# An antibody Fv against an expansin-like domain

The target was a bacterial expansin-like EG45 domain-containing protein.

Target sequence (residues cited without a prefix): MVAAINQADYATAAWCGACVDVTGPNGTVKVRIVDRCPGCVKGDLDLSRQAFEKIATLSAGRVPITWRESSCDVSGPLAYHFKDGANAFWTAIQIRNHRYPIAKVEAQVNGAYANIARVDYNYFIQTSGLGPGPYALRVTDTRGHVIEDTGIALGDNVTRTGAAQFPSCP

Starting Fv (heavy chain H: and light chain L:, each numbered sequentially): VH: EVKLVESGGGLVKPGGSLKLSCAASGFTFSSSIMSWVRQTADKRLEWVASINYGSYSFYSGSVKGRFTISRDIARNILYLQMSSLRSEDTAMYYCARQQSPDVPFAYWGQGTLVTVSA VL: DVVVTQTPLSLPVSLGDQASISCRSSQSLQLSNGNTILEWYLQKPGQSPKLLIYKVSNRFSGVPDRFSGSGSGTDFTLKISRVEAEDLGVYYCFQLVANLLTFGGGTKLEIK

Modelled complex:
């Protein structure tokens, strides 16, 4: 169950990887935002066929919807994916398997956490590098929950498993 | 023209401390990634430490916890504060400037010699 | 760990000869994006290292045409088409893959 989000709401990829509840004429479905829809207007989502069928008749093509942030149905800890070409002098990290949208990512450098900027393709990139690692990373979701993971090893196009996940809300 | 001039090397006893300087000119120092690279007596080259645009510092495993790289942007000076020195830290220490992430040691200074000996 | 081995350790030549220096890694240096960070440096007697070649085959600014780099994967070569006296010294290769920054042990180019 996936969707693309309109360009205006996409902005700096803040919604990428997030989950939303989408309500249409025939019901509500939970989807994960996985892409940008450049041809969509603000407030629009481009749903997968499977997701669309949960809220409307497929032949309708386009229907009025409302949507809001929701928790993703995830199991296990956060995962940290290092982009192809990541190295000590250019480091790009994507957060995966997160229950809530990611607000910021920080790396501990010289005993203090410092922010890593998000880019349009949903990576957090230090264009001058974070060193050879391993890293201590601090991840904050949009609900204010904070996770600190240590020992996250740098690699070229590799995914590392953390130790914790954002809490479920009732 | 890029110019890098190291200084502050000398003879020091094991467990001692020494602070190296690298005076830089001919480029925008505040937006440059700078490194220390050393050459040991057997002529091997080893990366030591780097400092990036945001003054994030990172170190090779052999010096982490003992060396501190820093910079004075107003004076265009790169520093390496060395402590808990060992005989294996004996080397010629070079200051280097990055051209791009793919070319981390594009420009080198002349070096300054550090000798750690009882 | 990536081990980088240079051969030969010493390369005696006559001026005007072609010279060829090898750098071999224990693992492929090709990154997932298709790029390879492999550099060559020359350290002349009494001087600091100077960059010659970056990204396998690109000459750095001011480097003469007689220097060329080639190779892929695990095997890389620096060639000097006509050795001049100013080319004498120790040549180092350097690699960067993720967290691994490794210089080769050096090849001394000298007059026989």
């Amino acid at each position: 169950m996936v969707a693309a989000i309109n360009q205006a709401d996409y902005a700096t990829a803040a919604w990428c990887g997030a989950c939303v509840d989408v309500t249409g004429p025939n019901g509500t479905v939970k989807v994960r935002i996985v892409d940008r829809c450049p041809g969509c207007v603000k407030g629009d989502l481009d749903l997968s066929r499977q997701a669309f069928e949960k809220i409307a008749t497929l032949s309708a093509g386009r229907v009025p919807i409302t949507w809001r942030e929701s928790s993703c149905d995830v199991s296990g800890p956060l995962a940290y994916h290092f982009k192809d070409g990541a190295n000590a002098f250019w480091t790009a990290i994507q957060i995966r398997n997160h229950r809530y949208p990611i607000a910021k990512v920080e790396a501990q450098v010289n005993g203090a956490y410092a922010n890593i900027a998000r880019v349009d393709y949903n990576y957090f990139i230090q264009t001058s590098g974070l060193g050879p690692g391993p890293y201590a990373l601090r991840v904050t979701d949009t609900r204010g929950h904070v996770i600190e993971d240590t020992g996250i090893a740098l690699g070229d196009n590799v995914t590392r498993t953390g130790a914790a996940q954002f809490p479920s809300c009732p | 023209e890029v110019k890098l001039v190291e200084s502050g090397g000398g003879l020091v006893k094991p467990g001692g401390s020494l602070k190296l300087s690298c005076a830089a000119s001919g480029f925008t120092f505040s937006s440059s990634i700078m490194s220390w690279v050393r050459q040991t007596a057997d002529k091997r080259l080893e990366w030591v430490a780097s400092i990036n645009y945001g003054s994030y510092s990172f170190y090779s495993g052999s010096v982490k916890g003992r060396f501190t790289i820093s910079r004075d942007i107003a004076r265009n000076i790169l520093y390496l504060q060395m402590s808990s020195l060992r005989s294996e830290d004996t080397a010629m220490y070079y200051c280097a400037r990055q051209q791009s992430p793919d070319v981390p040691f594009a420009y080198w200074g002349q070096g300054t010699l550090v000798t750690v000996s009882a | 760990d990536v081990v980088v081995t240079q051969t030969p350790l010493s390369l005696p030549v006559s001026l005007g000869d072609q010279a060829s220096i090898s750098c071999r890694s224990s693992q492929s240096l090709q990154l997932s994006n298709g790029n390879t960070i492999l550099e060559w440096y020359l350290q002349k007697p009494g001087q600091s290292p100077k960059l010659l070649i970056y990204k396998v085959s690109n000459r750095f600014s001011g480097v003469p045409d007689r220097f060329s780099g080639s190779g892929s994967g695990t095997d890389f070569t620096l060639k000097i088409s006509r050795v001049e006296a100013e080319d004498l010294g120790v040549y180092y290769c350097f690699q960067l893959v993720a967290n691994l920054l490794t210089f080769g042990g050096g090849t001394k180019l000298e007059i026989k």

All structures and changes in binding described here were predicted by computation, not measured.

## The S128 loop and its surroundings

With H:Y53T, the binder likely ranked above the starting design. In CDR-H2, the tyrosine had simply rested against S128. Threonine kept that contact and added hydrogen bonds to S128, including through the backbone. A short hydroxyl side chain seemed a better match for this small polar residue than a long aromatic one. The variant became the parent, the design on which further substitutions were made.

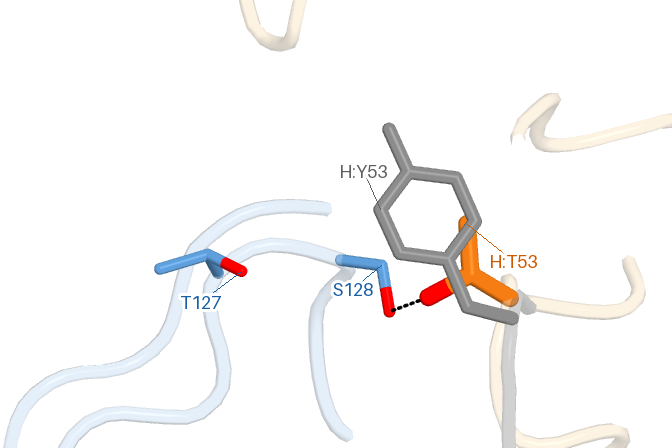
H:Y53T beside T127 and S128, with the old side chain in gray, the new one in orange and target residues in blue. These views use one predicted model apiece and draw its polar contacts as dashes; the text goes by what most predictions agree on, which may be fewer bonds.

For the variant combining H:I33L, H:G54L and L:L31R, the predicted strength of binding grew. H:L33 in CDR-H1 kept the isoleucine's contact with F89 but left S128, and H:L54 grazed Q126 where glycine had grazed S128. In CDR-L1, position 31 shifted from D156 to G85, bringing a positive charge near the acidic D84 and D156. H:S50 also reached F89, while H:T53 lost part of its hold on S128. Charge complementarity may have helped, but no single substitution could be credited. All three were carried forward.

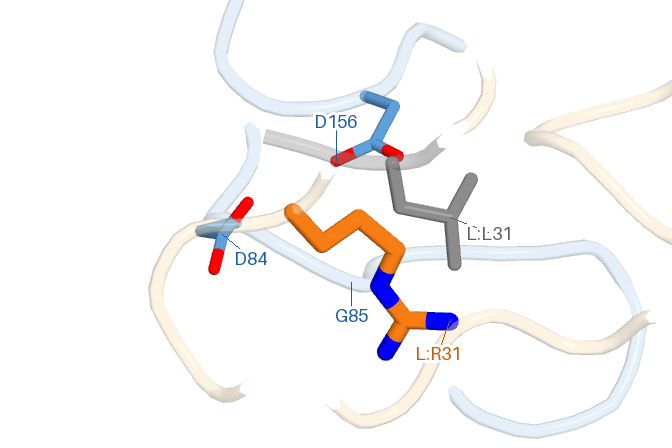
L:L31R with D84, G85 and D156.

## The light-chain loops near D84 and D156

Computed affinity following L:A98L, with the parent as reference, decreased sharply. The CDR-L3 alanine had touched G155 and formed a main-chain hydrogen bond with A88. Leucine preserved both and also reached L154 and D156, but contacts were lost between L:N99 and L154, H:W47 and P132, and H:F58 and G129. The extra bulk probably displaced neighboring parts of the interface, and the alanine was retained.

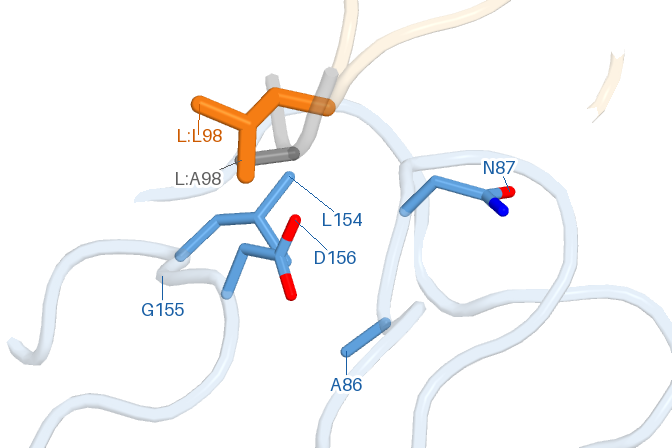
L:A98L among N87, L154, G155 and D156.

The variant with L:R31H, L:S32K and L:N99I was expected to show far weaker binding than the parent. L:H31 exchanged the G85 contact for a hydrogen bond to D84. L:K32 kept its backbone bond to D84 but lost the one made by the serine hydroxyl, and L:I99 met P132 and L154 as asparagine had. The H:W47 contact with P132 and the H:F58 contact with G129 again disappeared. Losing the arginine or the hydroxyl may have mattered, but the causes could not be separated, and the set was dropped.

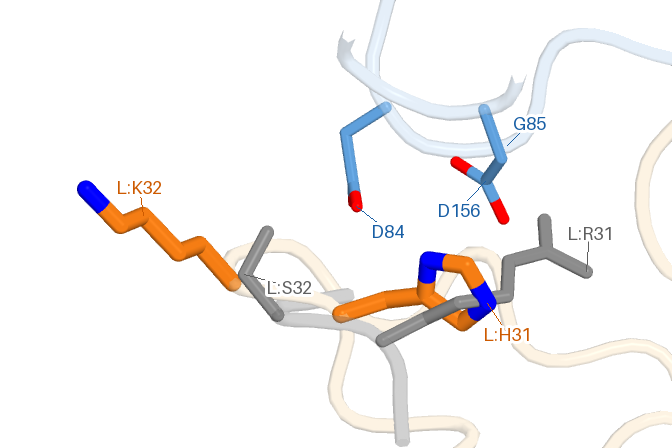
L:R31H and L:S32K near D84, G85 and D156.

## F89 and the stretch from G129 to P132

What H:F58W, H:S100P and L:N99D together did to modelled binding was improve it. At CDR-H2 position 58, tryptophan kept F89, G131 and P132, gave up G129 and L130, and gained A88; its broad ring plausibly suited this nonpolar surface. H:P100 brushed T127, where serine had made no lasting contact, and may have stiffened CDR-H3. L:D99 held P132 but released L154. H:L33 and H:T53 regained contacts with S128, while H:W47 left P132, showing that this framework contact was dispensable. The three substitutions entered the parent, their separate contributions unresolved.

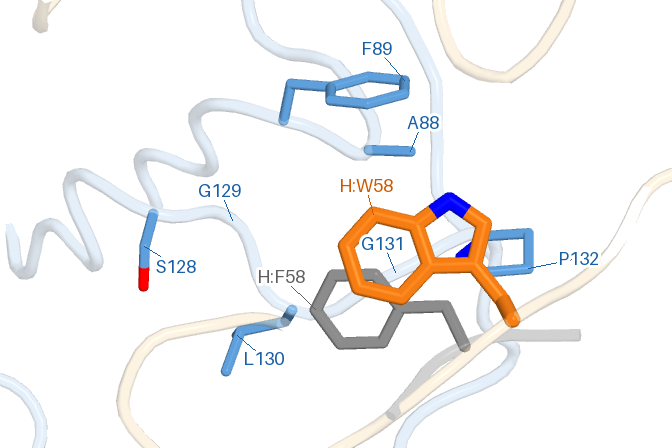
H:F58W against A88, F89, G131 and P132.

The combination of H:S35Y, H:Y56R and H:F105W was predicted to reduce affinity greatly compared with the parent. H:S35 and H:F105 had lain at the fringe of F89, and H:Y56 had covered V109, L130 and G131. The variant could not be placed reliably on the target, so its contacts were unknown. Crowding near F89 and a charge on a hydrophobic patch were both possible causes. It was set aside.

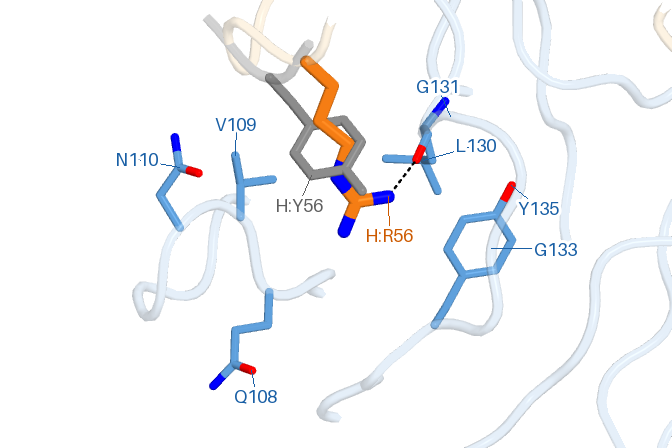
H:Y56R near V109, N110, L130 and G131.

With H:N52T, H:P101L and L:A98F, the binder likely ranked far below the parent. H:N52 had lain against S128 and hydrogen-bonded to the G129 backbone, whereas threonine only touched L130. H:L101 abandoned the proline's contact with W90 and just reached T127. L:F98 spread across L154, G155 and D156 as leucine had, again suggesting that bulk was unwelcome there, although either heavy-chain substitution could also have been costly. None was kept.

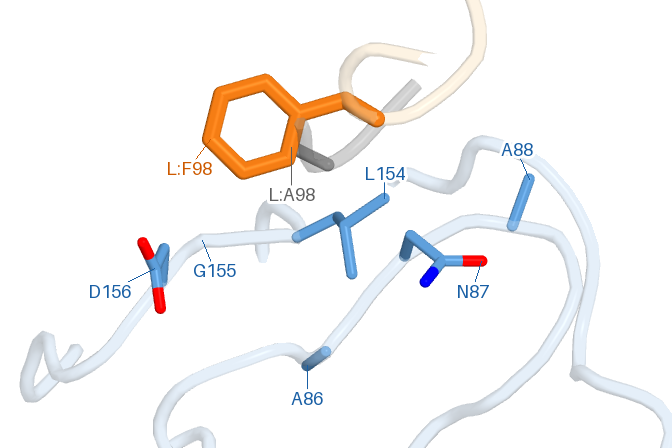
L:A98F beside A88, L154, G155 and D156.

For the variant with H:L54I, H:Y56L and H:P100K, the computed strength of binding shrank. H:I54 touched V109, as leucine did in the parent. H:L56 retained V109 and L130 but not G131, and H:K100 lost the proline's slight contact with T127. These small differences did not readily explain the decline, and the parent stood.

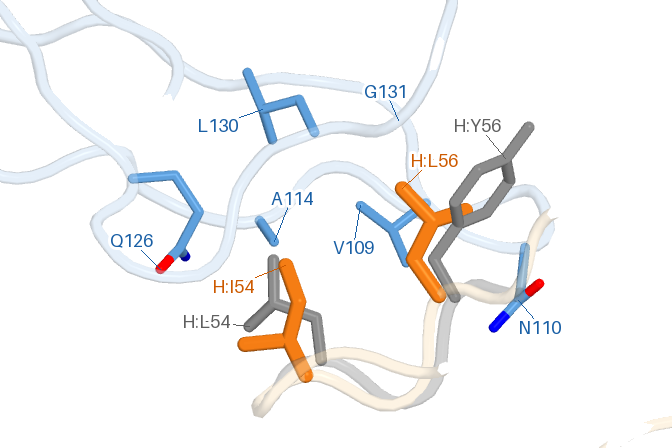
H:Y56L and H:L54I around V109, Q126, L130 and G131.

## The residues surrounding F89

Predicted affinity following H:S50T was maintained at about the parent's level. Serine and threonine both lay against F89, so the added methyl group in CDR-H2 apparently fitted without contributing much. Serine stayed.

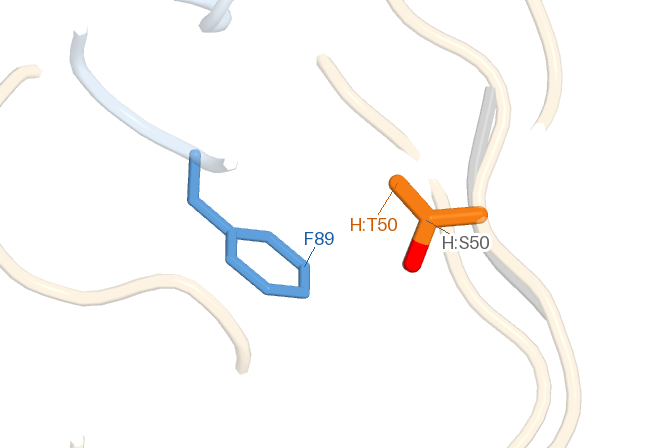
H:S50T next to F89.

The variant joining H:S50T with L:R31P and L:L96Y was expected to bind more weakly than the parent. H:T50 still touched F89. In the parent, L:R31 now lay against D84 and formed a salt bridge with D156; proline kept only an uncharged contact with D156. L:Y96 retained N87 and F89 and hydrogen-bonded to the A88 backbone, while L:A98 lost its own bond to A88 and its contact with L154. Since H:S50T alone had been neutral, the light-chain substitutions were the likelier cause. The set was not adopted.

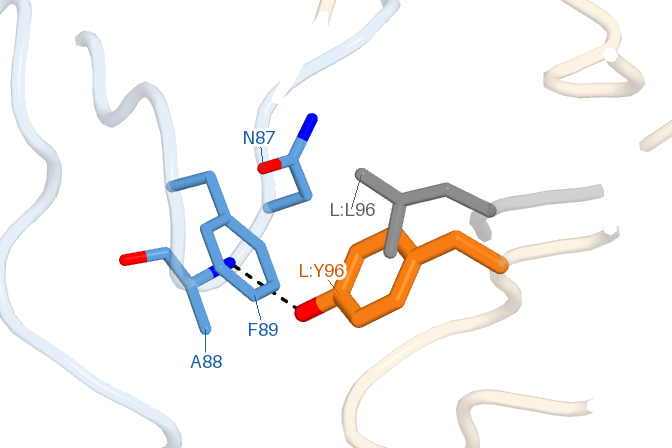
L:L96Y with N87, A88 and F89.

The modelled effect of H:F105H, relative to the parent, was to reduce binding. The CDR-H3 phenylalanine had only skimmed F89, and histidine made no persistent target contact. L:A98 again parted from A88 and L154, and new hydrogen bonds from H:T53 to Q126 and from L:D99 to the A88 backbone did not compensate. The phenylalanine, which was retained, may have supported the binding loops from within the Fv.

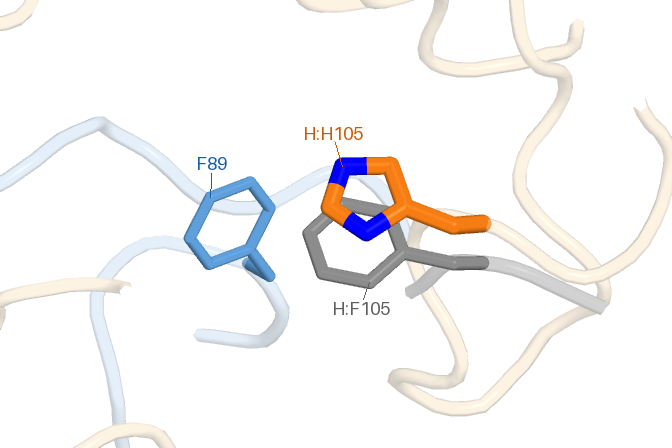
H:F105H near F89.

## CDR-H2 and the V109 patch

H:Y56L alone, compared with the parent, was predicted to preserve affinity. Leucine covered V109 and L130 without reaching G131, and H:P101 picked up T127. An aliphatic side chain thus appeared sufficient here, so the earlier decline with this substitution probably involved H:L54I, H:P100K or their combination with it. The parent was unchanged.

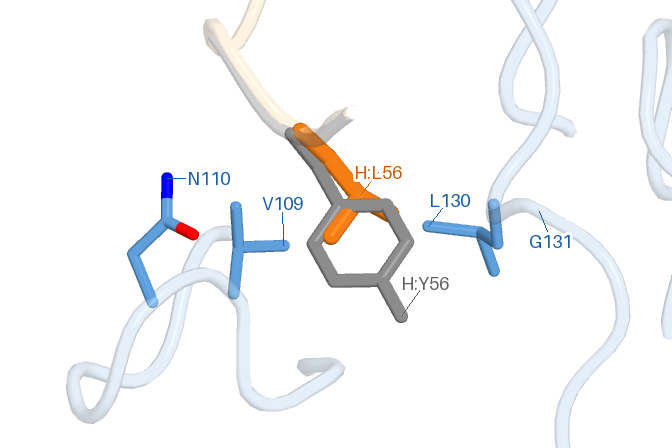
H:Y56L facing V109, L130 and G131.

With H:Y56F, the binder likely ranked alongside the parent. Phenylalanine also kept V109 and L130 and lost G131. Together with the leucine result, this suggested that nonpolar cover mattered more than the tyrosine hydroxyl or the G131 contact. Tyrosine remained in place.

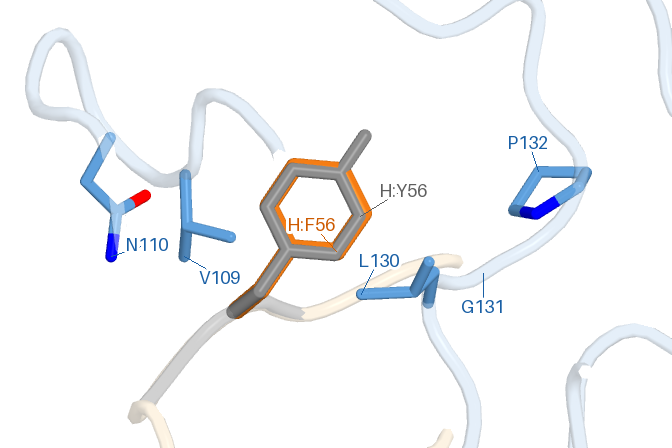
H:Y56F facing V109, L130, G131 and P132.

For the variant with H:N52D, H:L54N and H:S55G, the predicted strength of binding fell steeply. In the parent, H:N52 had engaged S128 and the G129 backbone, H:L54 had met V109, and the H:S55 backbone had bonded to N110. No dependable bound arrangement emerged for the variant. Aspartate lacks the amide hydrogen-bond donor, asparagine is a poor partner for valine, and glycine loosens a loop, so any of them could have contributed. All were discarded.

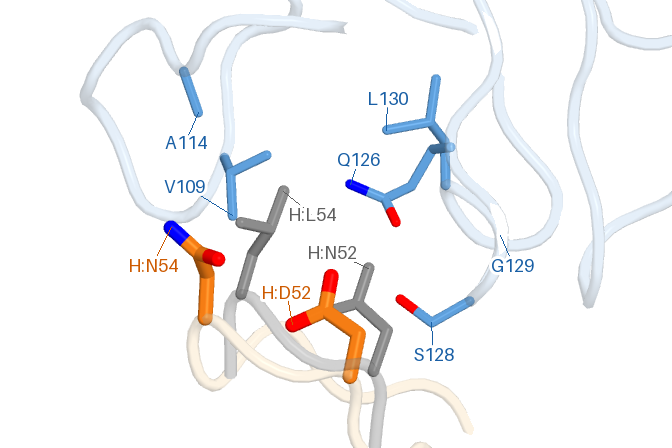
H:L54N and H:N52D laid onto the parent's pose, near V109, S128, G129 and L130.

## CDR-L3 and CDR-H3 beside F89

Computed affinity following L:L101I was essentially maintained. The CDR-L3 isoleucine lay against F89 as leucine had, although H:S50 lost touch with that ring. The altered branching seemed to matter little, and leucine was kept.

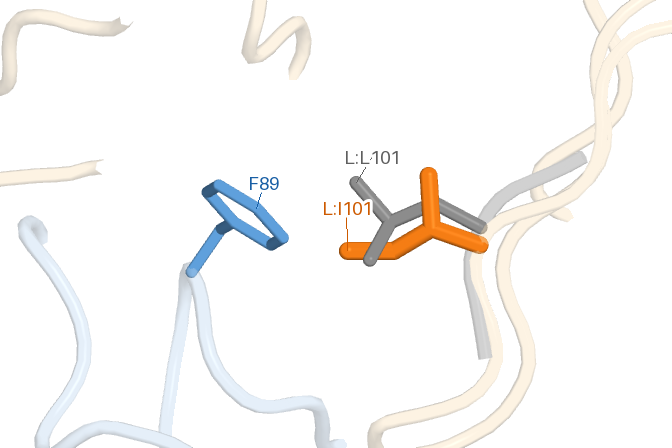
L:L101I beside F89.

The L:L101K variant was expected to show binding on par with the parent. Lysine also contacted F89, presumably through its methylene groups, and L:A98 gained G155. The position apparently accepted a charge on a long side chain, but the substitution was not carried forward.

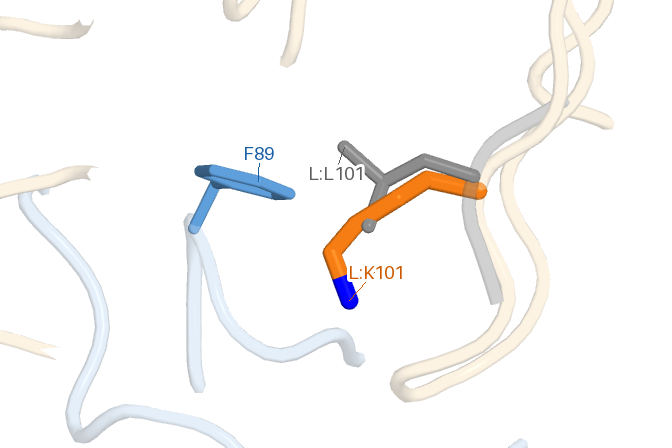
L:L101K beside F89.

What H:Q98H did to predicted binding was essentially nothing. The CDR-H3 glutamine had hydrogen-bonded to the backbones of F89 and T127, whereas histidine rested against F89. Contacts of H:S50 with F89, H:Y56 with G131 and H:W58 with A88 lapsed, and L:A98 gained G155. Ring packing may have offset the lost bonds. Glutamine was retained.

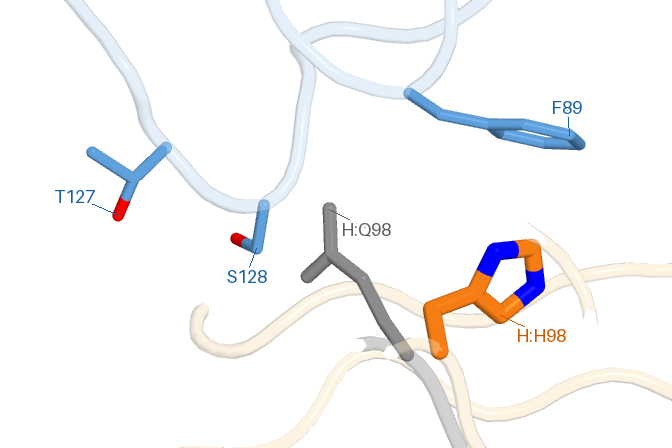
H:Q98H with F89, T127 and S128.

## What the target favored

The best design carried H:I33L, H:Y53T, H:G54L, H:F58W, H:S100P, L:L31R and L:N99D. It was predicted to bind far better than the starting Fv, with a confidently modelled interface.

Its sequence was: VH: EVKLVESGGGLVKPGGSLKLSCAASGFTFSSSLMSWVRQTADKRLEWVASINTLSYSWYSGSVKGRFTISRDIARNILYLQMSSLRSEDTAMYYCARQQPPDVPFAYWGQGTLVTVSA VL: DVVVTQTPLSLPVSLGDQASISCRSSQSLQRSNGNTILEWYLQKPGQSPKLLIYKVSNRFSGVPDRFSGSGSGTDFTLKISRVEAEDLGVYYCFQLVADLLTFGGGTKLEIK

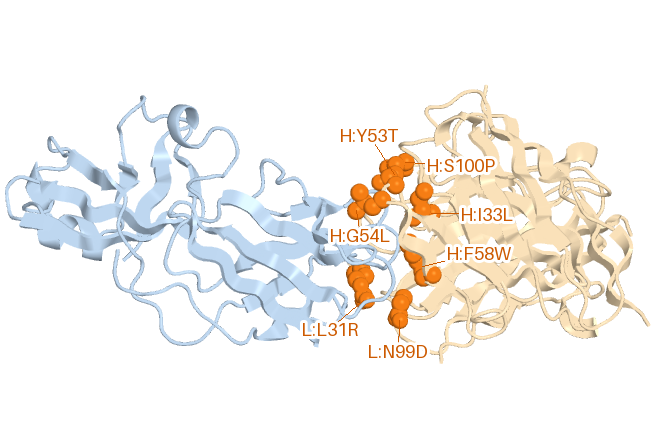
The whole final complex, with the target in pale blue, the binder in pale orange and side chains that differ from the start as orange spheres.

The predictions favored a largely nonpolar enclosure around F89, formed by H:L33, H:S50, H:W58, H:P104, L:L96 and L:L101, with H:P101 against the adjacent W90. The S128 loop suited short polar side chains, namely threonine at H:53 and the original asparagine at H:52. The patch at V109 and L130 was served by H:L54 and by tyrosine, phenylalanine or leucine at H:56. At the acidic edge, the favored design paired L:R31 with D156, while a small L:A98 bonded to the A88 backbone. Positions H:50, H:98 and L:101 tolerated the alternatives tried, without gain.

The clearest things to avoid were bulk at L:98 and histidine in place of H:F105, each tested alone. Replacing H:N52 or L:R31, or enlarging H:S35 and H:F105, also accompanied predicted losses, though only in combination with other substitutions.